# Shaping a minibinder against an anti-sigma factor antagonist

The target, an anti-sigma factor antagonist: MAVETDFSQEGKKLTIKVKGRFDFGKHQEFRDAYERQRLRPETVVVDLKDATYLDSSALGMLLLLRDHVGGDDSDIRVVHASPDVRKILAISNFDKLFDIG

The starting binder, 88 residues long: SRVASYSQGEREALKRIFKRKIRRLAKKNNISDALAGLLFELIDILMDSDEPEIDFLHLSKVARVIIPDDPAGVDRLLRVIKRKVLDD

Predicted complex (target, then binder):
Amino acid sequence: MAVETDFSQEGKKLTIKVKGRFDFGKHQEFRDAYERQRLRPETVVVDLKDATYLDSSALGMLLLLRDHVGGDDSDIRVVHASPDVRKILAISNFDKLFDIG
Amino acid sequence: SRVASYSQGEREALKRIFKRKIRRLAKKNNISDALAGLLFELIDILMDSDEPEIDFLHLSKVARVIIPDDPAGVDRLLRVIKRKVLDD
């Protein structure tokens, strides 16, 4: 699948891995990855190691994830972003809302 | 949705109108061309969308993050867009 999940119940940690383009075409799979969990995760890791591209819709998808897991109280980390993706996240002030690794 | 009823020419005209409004709001708030471009991309996605309610939600969330110091200006912009795109 283009969006893969791993959920650790002991730590209530959800890892969402996005493969290929992180764009509007992924919105349903991405939403399902966090909405279909039986327990609300306390920590979410968005792993972009295999993501080749991110557009502005992905920024919206990340913000909806944030709303789902607690908004200002959320603990969401974005890891393995490429240099280009890290630049987009930084200039859009997403580093103030997410822990960008 | 209302956007489903527009011709291609009407969609292109509205894209230009919305991007002009975004450019003016961004300039007023000292928002870089790179940041405004992210919102332009969302307008393009929205106006060609099969799911405009979801795309409008993405636009709304991103605009409030990108232009944090003018919530009233952002809200006014979003109301205009929502009326033209979603409201019948």
């Amino acid at each position: 699948m283009a969006v893969e999940t791993d959920f650790s119940q002991e730590g209530k940690k959800l890892t969402i891995k996005v493969k290929g383009r992180f764009d509007f075409g992924k919105h349903q799979e991405f939403r399902d990855a966090y909405e279909r969990q039986r327990l609300r995760p306390e920590t979410v890791v968005v792993d972009l190691k295999d993501a080749t591209y991110l557009d502005s819709s992905a920024l919206g998808m990340l913000l909806l994830l944030r709303d789902h897991v607690g908004g200002d109280d959320s603990d969401i980390r974005v890891v393995h972003a490429s240099p280009d993706v890290r630049k987009i996240l930084a200039i859009s002030n997403f580093d103030k809302l997410f822990d960008i690794g | 949705s209302r956007v489903a009823s527009y011709s291609q020419g009407e969609r292109e005209a509205l894209k230009r109108i919305f991007k002009r409004k975004i450019r003016r709001l961004a300039k007023k708030n000292n928002i870089s061309d790179a940041l405004a471009g992210l919102l332009f991309e969302l307008i393009d996605i929205l106006m060609d969308s099969d799911e405009p309610e979801i795309d409008f939600l993405h636009l709304s969330k991103v605009a409030r993050v990108i232009i944090p110091d003018d919530p009233a200006g952002v809200d006014r912009l979003l109301r205009v867009i929502k009326r033209k795109v979603l409201d019948d």

The binder approaches with helices 2 and 3 and the loop between them. Helix 2 meets a polar patch on the target, D55, S56 and S57, and reaches target I91 and S92. Helix 3 covers a largely hydrophobic surface that includes target F24, L59, L63, L64, F94 and L97.

All structures and effects on binding here are computed, and none has been tested by experiment. Mutations are always in the binder, and each mutant is compared with the working design, the best so far.

## 1. L42→I/L57→I

L42 rests on target S56 and S57, and L57 on target L64. In terms of predicted binding, the pair is a large step backward from the starting design. No reliable binding orientation emerges. Both side chains stay hydrophobic, so the cause may be shape: isoleucine branches nearer the backbone and suits helices less well.

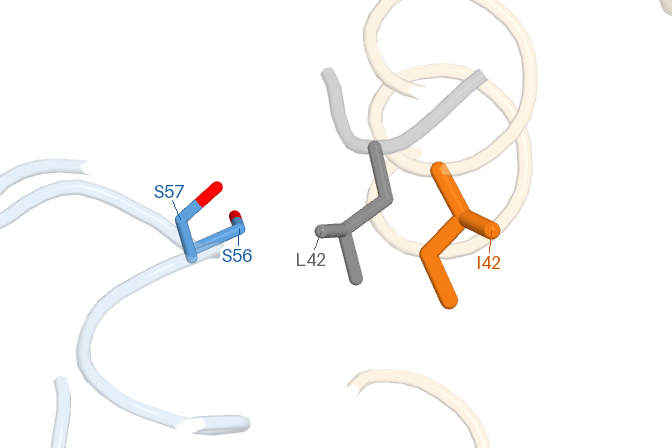
L42→I overlaid on the earlier pose near target S56 and S57, with the old side chain gray, the new one orange and target residues blue. These views use one predicted model apiece and draw its polar contacts as dashes; the text goes by what most predictions agree on, which may be fewer bonds.

## 2. D55→F/H58→L

Binder D55 touches target F24, while H58 lies against target F24, G60 and L64. These mutations greatly weaken predicted binding. F55 still meets target F24, and L58 adds target S57 and M61 to the old partners. The contacts alone do not explain the loss.

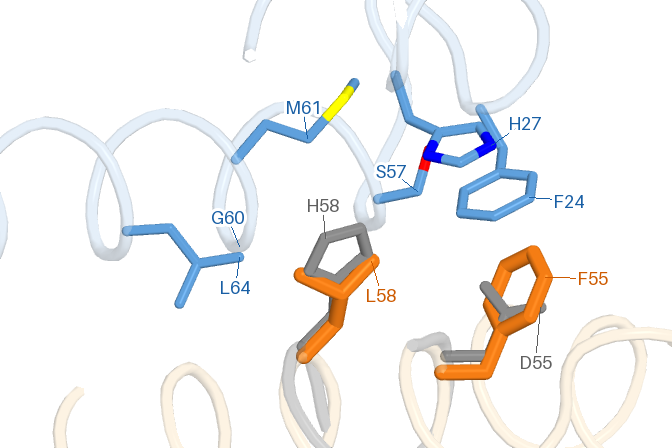
H58→L and D55→F with target F24, H27, S57, G60, M61 and L64.

## 3. L38→R/H58→S

L38 makes a backbone hydrogen bond with target S56, and H58 spans target F24, G60 and L64. The computed outcome is a steep decline. The binder shifts, placing R38 against target L63 and L97, near the positive target R66, while S58 only grazes target S56. Added charge and lost bulk plausibly unsettle the original fit.

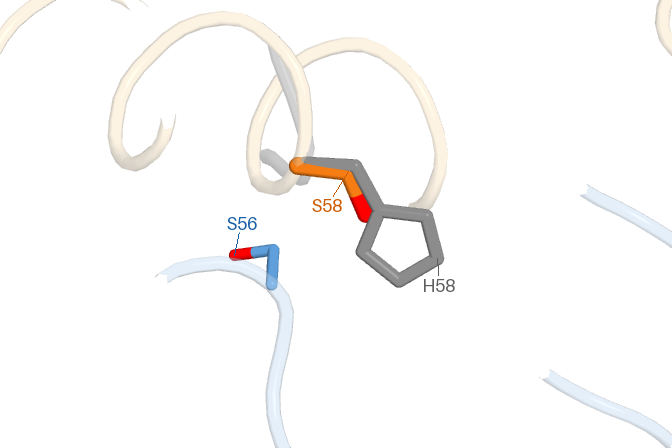
H58→S near target S56, with the old binder overlaid on the new pose.

## 4. S49→W/I54→W/H58→T/V62→S

S49 brushes target F24, I54 and H58 press against it, and V62 contacts target L59. For modeled binding, this set falls far behind the working design. The binder has no dependable placement. The tryptophans may crowd target F24, while serine would cover target L59 poorly.

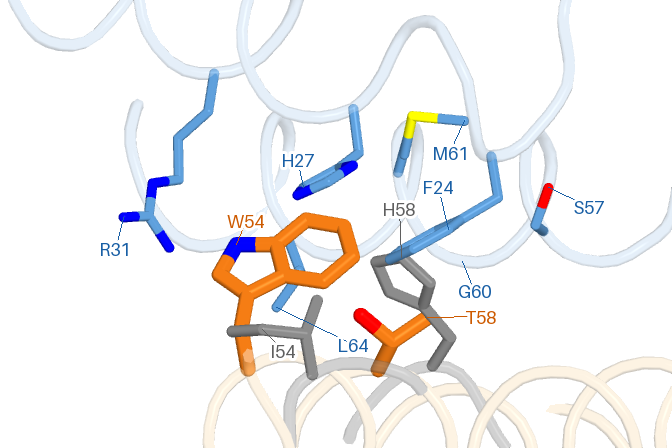
H58→T and I54→W amid target residues including F24, H27, G60 and L64.

## 5. L35→W/I45→N

L35 sits on target I91 and S92, whereas I45 hardly reaches target D55 and S57. The pair is predicted to weaken binding severely. The arrangement of the complex is uncertain. Tryptophan may be too bulky beside target I91, though its effect is not isolated.

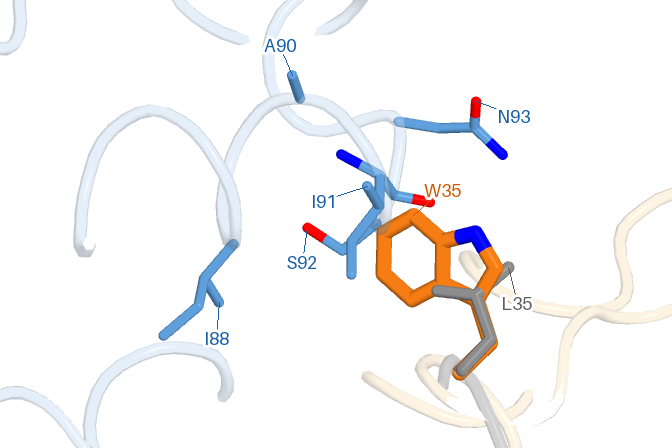
L35→W overlaid on the earlier pose near target I88, I91 and S92.

## 6. E51→Y/I54→Q

Both original residues contact target F24, and E51 also hydrogen-bonds to target H27. The expected result is much poorer binding. No convincing complex forms, perhaps because this edge of the interface loses both an acidic partner for target H27 and hydrophobic cover for target F24.

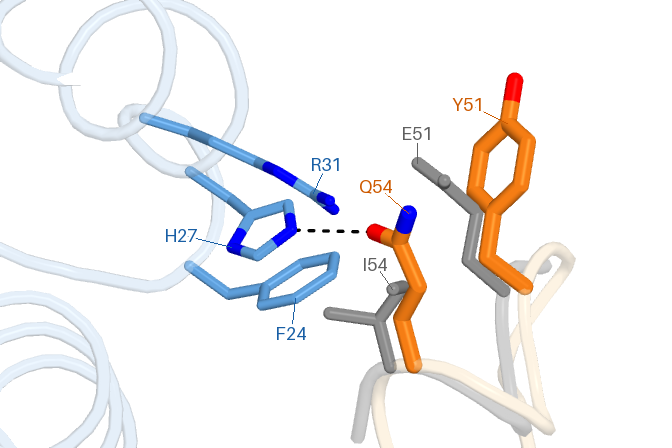
I54→Q and E51→Y with target F24, H27 and R31.

## 7. E51→A/V62→N

E51 engages target F24 and H27, and V62 lies on target L59. In predicted binding, the mutant is a major setback, and its position on the target is unresolved. Alanine cannot make a side-chain hydrogen bond, and asparagine is a polar partner for a leucine, so either could contribute.

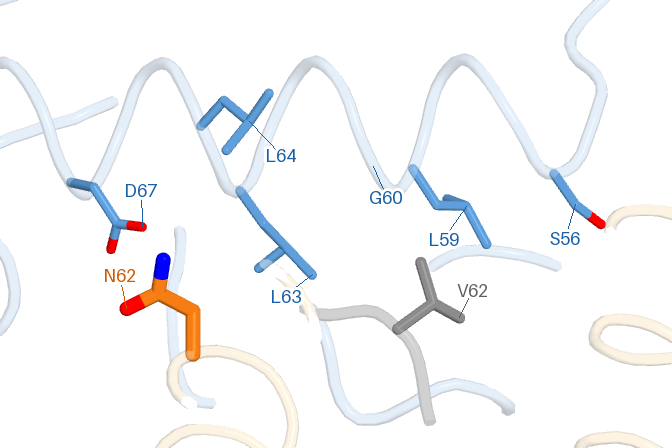
V62→N overlaid on the earlier pose near target L59, G60 and L63.

## 8. I45→L/E51→L/H58→R/V65→A

I45 skims the target's polar patch, E51 bonds to target H27, H58 covers target G60, and V65 nestles among target L63, F94 and L97. Together the mutations sharply weaken modeled binding. No trustworthy pose results. Arginine may fit poorly over target G60, and alanine may underfill the hydrophobic patch.

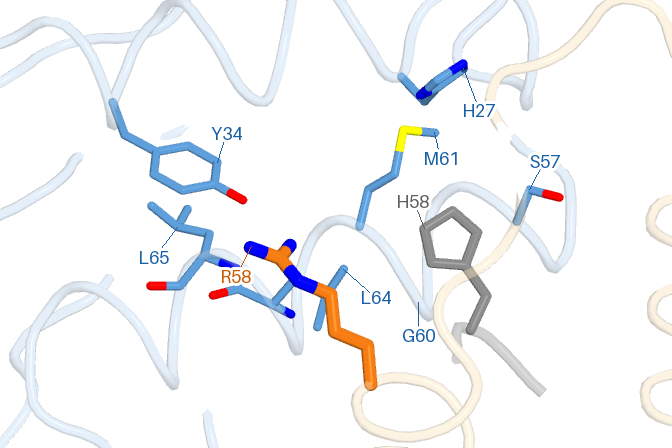
H58→R overlaid on the earlier pose near target S57, G60, M61 and L64.

## 9. E41→N/D55→W

E41 hydrogen-bonds to the side chain and backbone of target S56, despite lying near the acidic target D55. Binder D55 touches target F24. The predicted outcome is a large decline, with no well-defined complex. Asparagine may be too short to preserve the bonds, although the bulk of tryptophan could also matter.

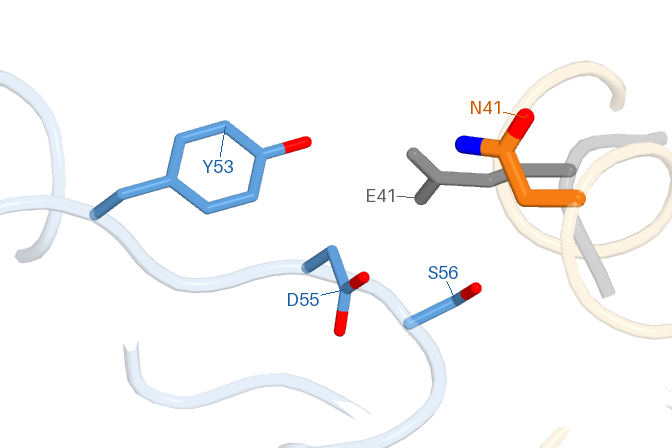
E41→N with target Y53, D55 and S56.

## 10. I45→N/D55→Y

I45 lies at the fringe of target D55 and S57, and binder D55 meets target F24. In terms of predicted binding, the pair is an improvement, and it becomes the working design.

N45 makes no consistent contact, while Y55 stays on target F24. H58 trades target L64 for S57 and M61, and E51 loses its bond to target H27. Removing a charge beside target F24 may help, although mutants 2 and 9 show that this does not ensure a gain.

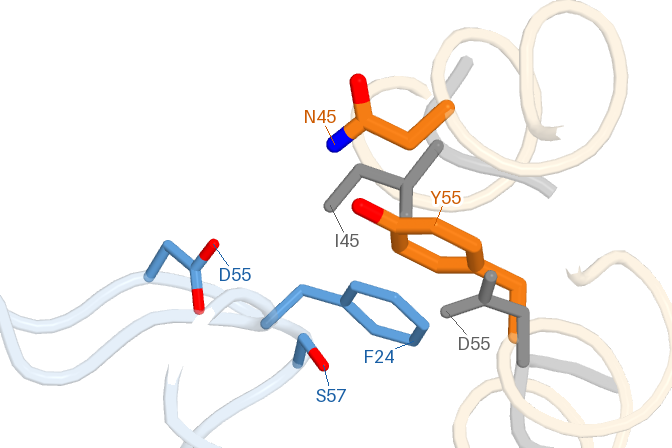
D55→Y and I45→N with target F24, D55 and S57.

## 11. L38→F/V65→G

L38 has its backbone bond with target S56, and V65 contacts target L63, F94 and L97. The mutations are computed to weaken binding greatly. The binder adopts a different orientation, with F38 taking the patch that V65 held. Glycine offers no side chain and tends to destabilize helices, which may encourage the rearrangement.

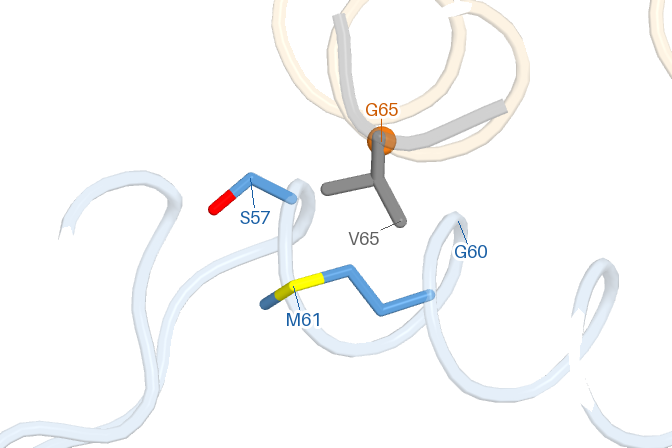
V65→G near target S57, G60 and M61, with the old binder overlaid on the new pose.

## 12. L38→E/E51→Q

Here L38 bonds with target S56, and E51 leans on target F24. The modeled outcome is a steep drop in binding. The binder docks differently, with E38 against target L63, F94 and L97 and Q51 lacking a steady partner. As in mutant 3, a charge at position 38 may disfavor the original orientation.

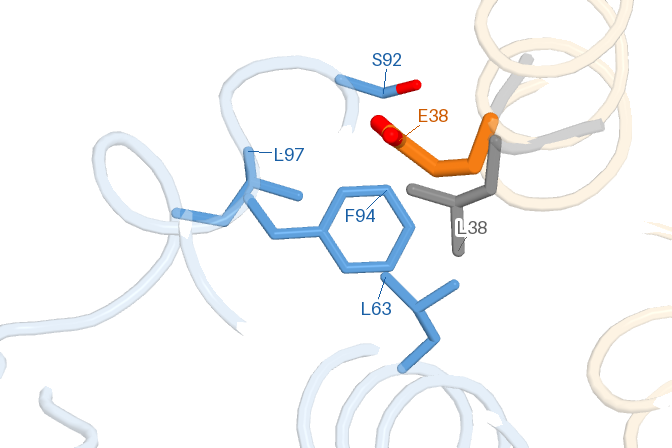
L38→E near target L63, S92, F94 and L97, with the old binder overlaid on the new pose.

## 13. L38→F/I54→S/K61→R/V62→L

L38 bonds with target S56, I54 touches target F24 and H27, K61 forms a salt bridge with target D67, and V62 meets target L59. For predicted binding, this set is neither a clear gain nor a clear loss, so the working design stays.

F38 keeps the bond and contacts target L59, I88, I91 and S92. R61 preserves the bridge but approaches the like-charged target R66. L62 adds target F94, while S54 gives up target H27. Gains and losses may cancel. Since F38 is tolerated here, V65→G is the likelier problem in mutant 11.

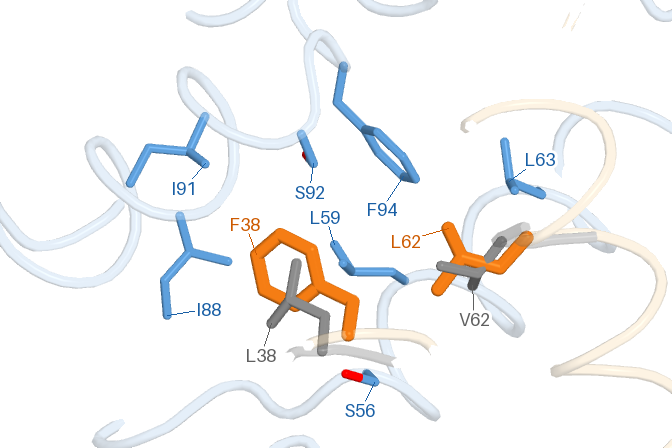
L38→F and V62→L with target S56, L59, I88, I91, S92 and F94.

## 14. L38→T/Y55→F

L38 makes its backbone bond with target S56, and Y55 rests on target F24. This pair strongly weakens predicted binding. F55 retains the contact, but T38 loses the bond and only brushes target S56 and L59. E41 also loses a hydrogen bond to target Y53. The short, branched threonine may seat helix 2 poorly, though the missing tyrosine hydroxyl could contribute.

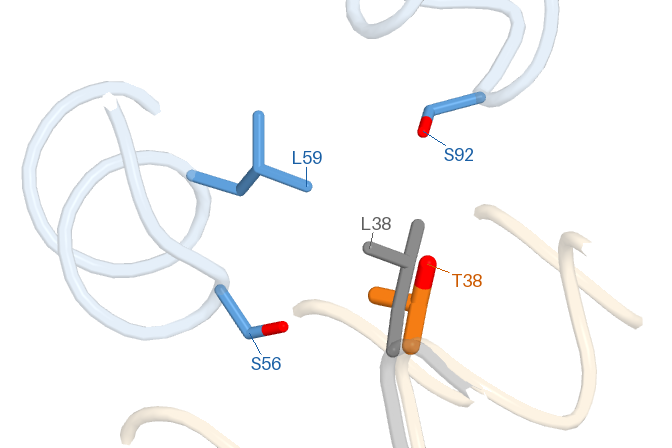
L38→T with target S56, L59 and S92.

## 15. L42→A/Y55→A

L42 lies against target S56 and S57, and Y55 against target F24. The computed outcome for binding is an improvement, and both alanines enter the working design.

A42 makes a backbone hydrogen bond with target S56, and A55 still reaches target F24. N45 now hydrogen-bonds to target D55 and S57, although E41 loses its bond to the target S56 side chain and H58 its bond to target S57. Smaller side chains may let helix 2 settle closer to the polar patch.

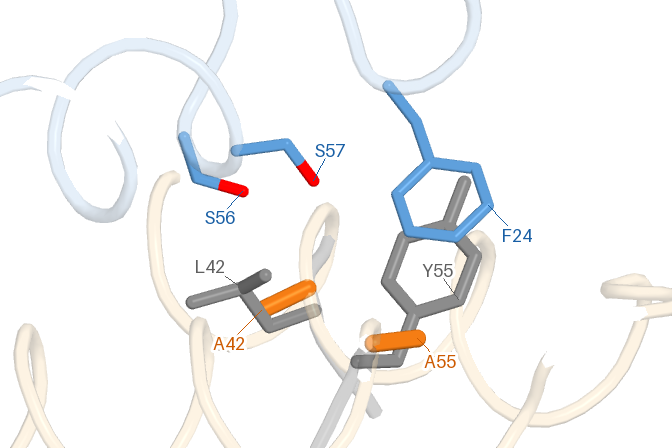
L42→A and Y55→A with target F24, S56 and S57.

## 16. L35→Y/L38→N/E41→Y/E51→T

L35 touches target I91 and S92, and L38 now contacts target S56, L59 and I88. E41 bonds to target Y53 and S56, and E51 to target H27. In expected binding, the mutant is a long step backward. No credible placement is found, possibly because hydrophobic packing and hydrogen bonds are disturbed together.

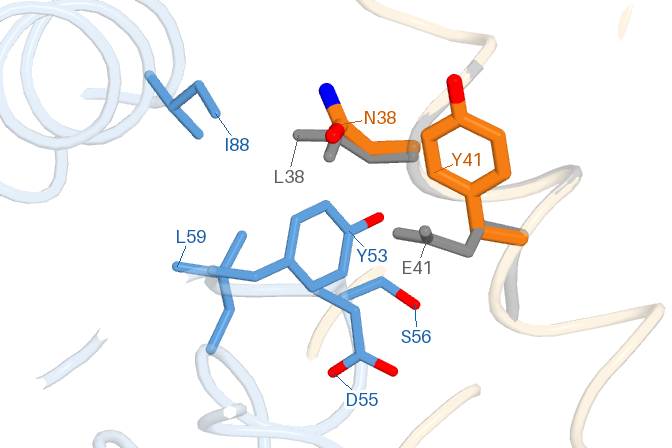
E41→Y and L38→N overlaid on the earlier pose near target Y53, D55, S56, L59 and I88.

## 17. N45→M/I54→L

N45 hydrogen-bonds to target D55 and S57, while I54 covers target F24 and H27. The mutations weaken modeled binding. L54 keeps the same partners, but M45 exchanges the bonds for contact with target F24, and E41 loses its bond to target Y53. With alanine at position 42, the new packing may not repay the lost polar contacts.

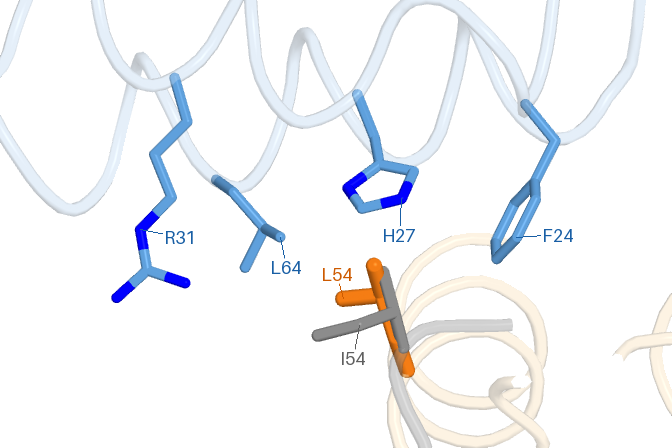
I54→L with target F24, H27, R31 and L64.

## 18. L38→H/E41→D/I54→T/V65→N

L38 contacts target S56, L59 and I88, and E41 bonds to target Y53 and S56. I54 meets target F24 and H27, and V65 meets target L63, F94 and L97. The predicted result is a large decline.

H38 gains a hydrogen bond to target S92 but leaves target I88, and T54 keeps its partners. D41 scarcely reaches target S56, and N65 retains only target L63. The shorter acid and the reduced hydrophobic cover are both plausible causes.

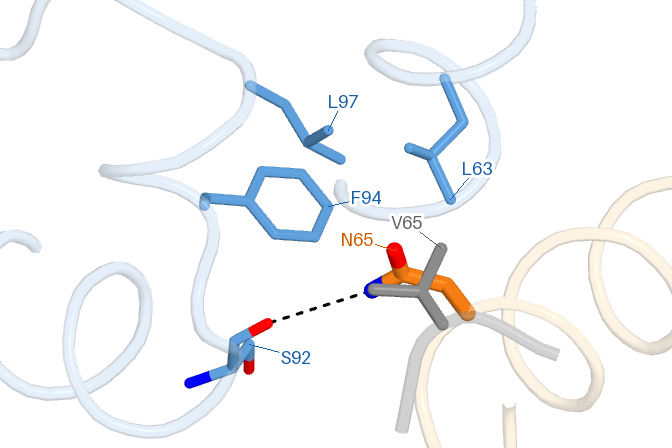
V65→N with target L63, S92, F94 and L97.

## 19. L35→A/A42→L/N45→I/E51→D

L35 sits on target I91 and S92. The others make hydrogen bonds: A42 with target S56, N45 with target D55 and S57, and E51 with target H27. In terms of predicted binding, this set improves on the working design and is kept.

A35 only grazes target I91, but binder A34 now contacts it. L42 covers target S56 and S57, I45 meets target F24 and D55, and D51 holds the bond to target H27 while touching F24. E41 regains its bond to the target S56 side chain. Better packing along helix 2 may outweigh the lost bonds, though no single mutation can take the credit.

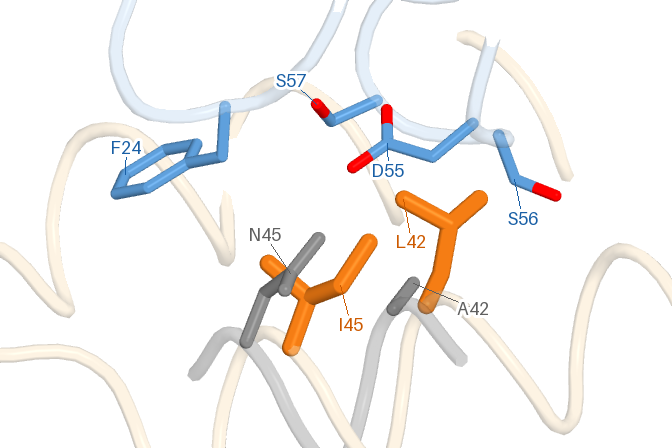
N45→I and A42→L with target F24, D55, S56 and S57.

## What this target wants from a binder

The best design overall is mutant 19: SRVASYSQGEREALKRIFKRKIRRLAKKNNISDAAAGLLFELIDILMDSDDPEIAFLHLSKVARVIIPDDPAGVDRLLRVIKRKVLDD

Its predicted binding is far better than that of the start, and its interface is modeled with confidence. Positions 42 and 45 have returned to their original residues, leaving L35→A/E51→D/D55→A as the net change.

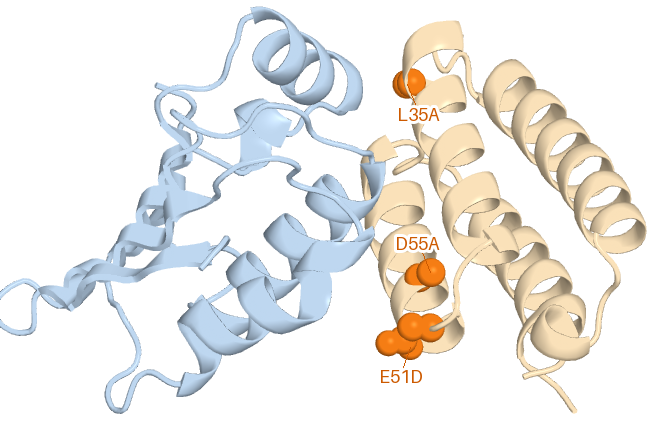
The final complex, with the target pale blue, the binder pale orange and side chains that differ from the start as orange spheres.

On binder helix 2, the predictions favor a sizable hydrophobic residue at 38, beside target I88 and I91, and glutamate at 41, long enough to hydrogen-bond to target Y53 and S56. L42 and I45 cover the polar patch, and alanine suffices at 35. In the loop, they favor an acid at 51, facing target H27.

On binder helix 3, they favor I54 and a small, uncharged residue at 55 against target F24, histidine at 58 over target S57 and G60, and a positive residue at 61 opposite target D67. Hydrophobic side chains at 62 and 65 cover target L59, L63, F94 and L97.

The predictions disfavor mutants with a charged or polar residue at 38, a shorter side chain at 41, a large aromatic at 35, a replacement for H58, or tiny or polar residues at 62 and 65. Because every mutant combines mutations, each of these preferences remains an inference.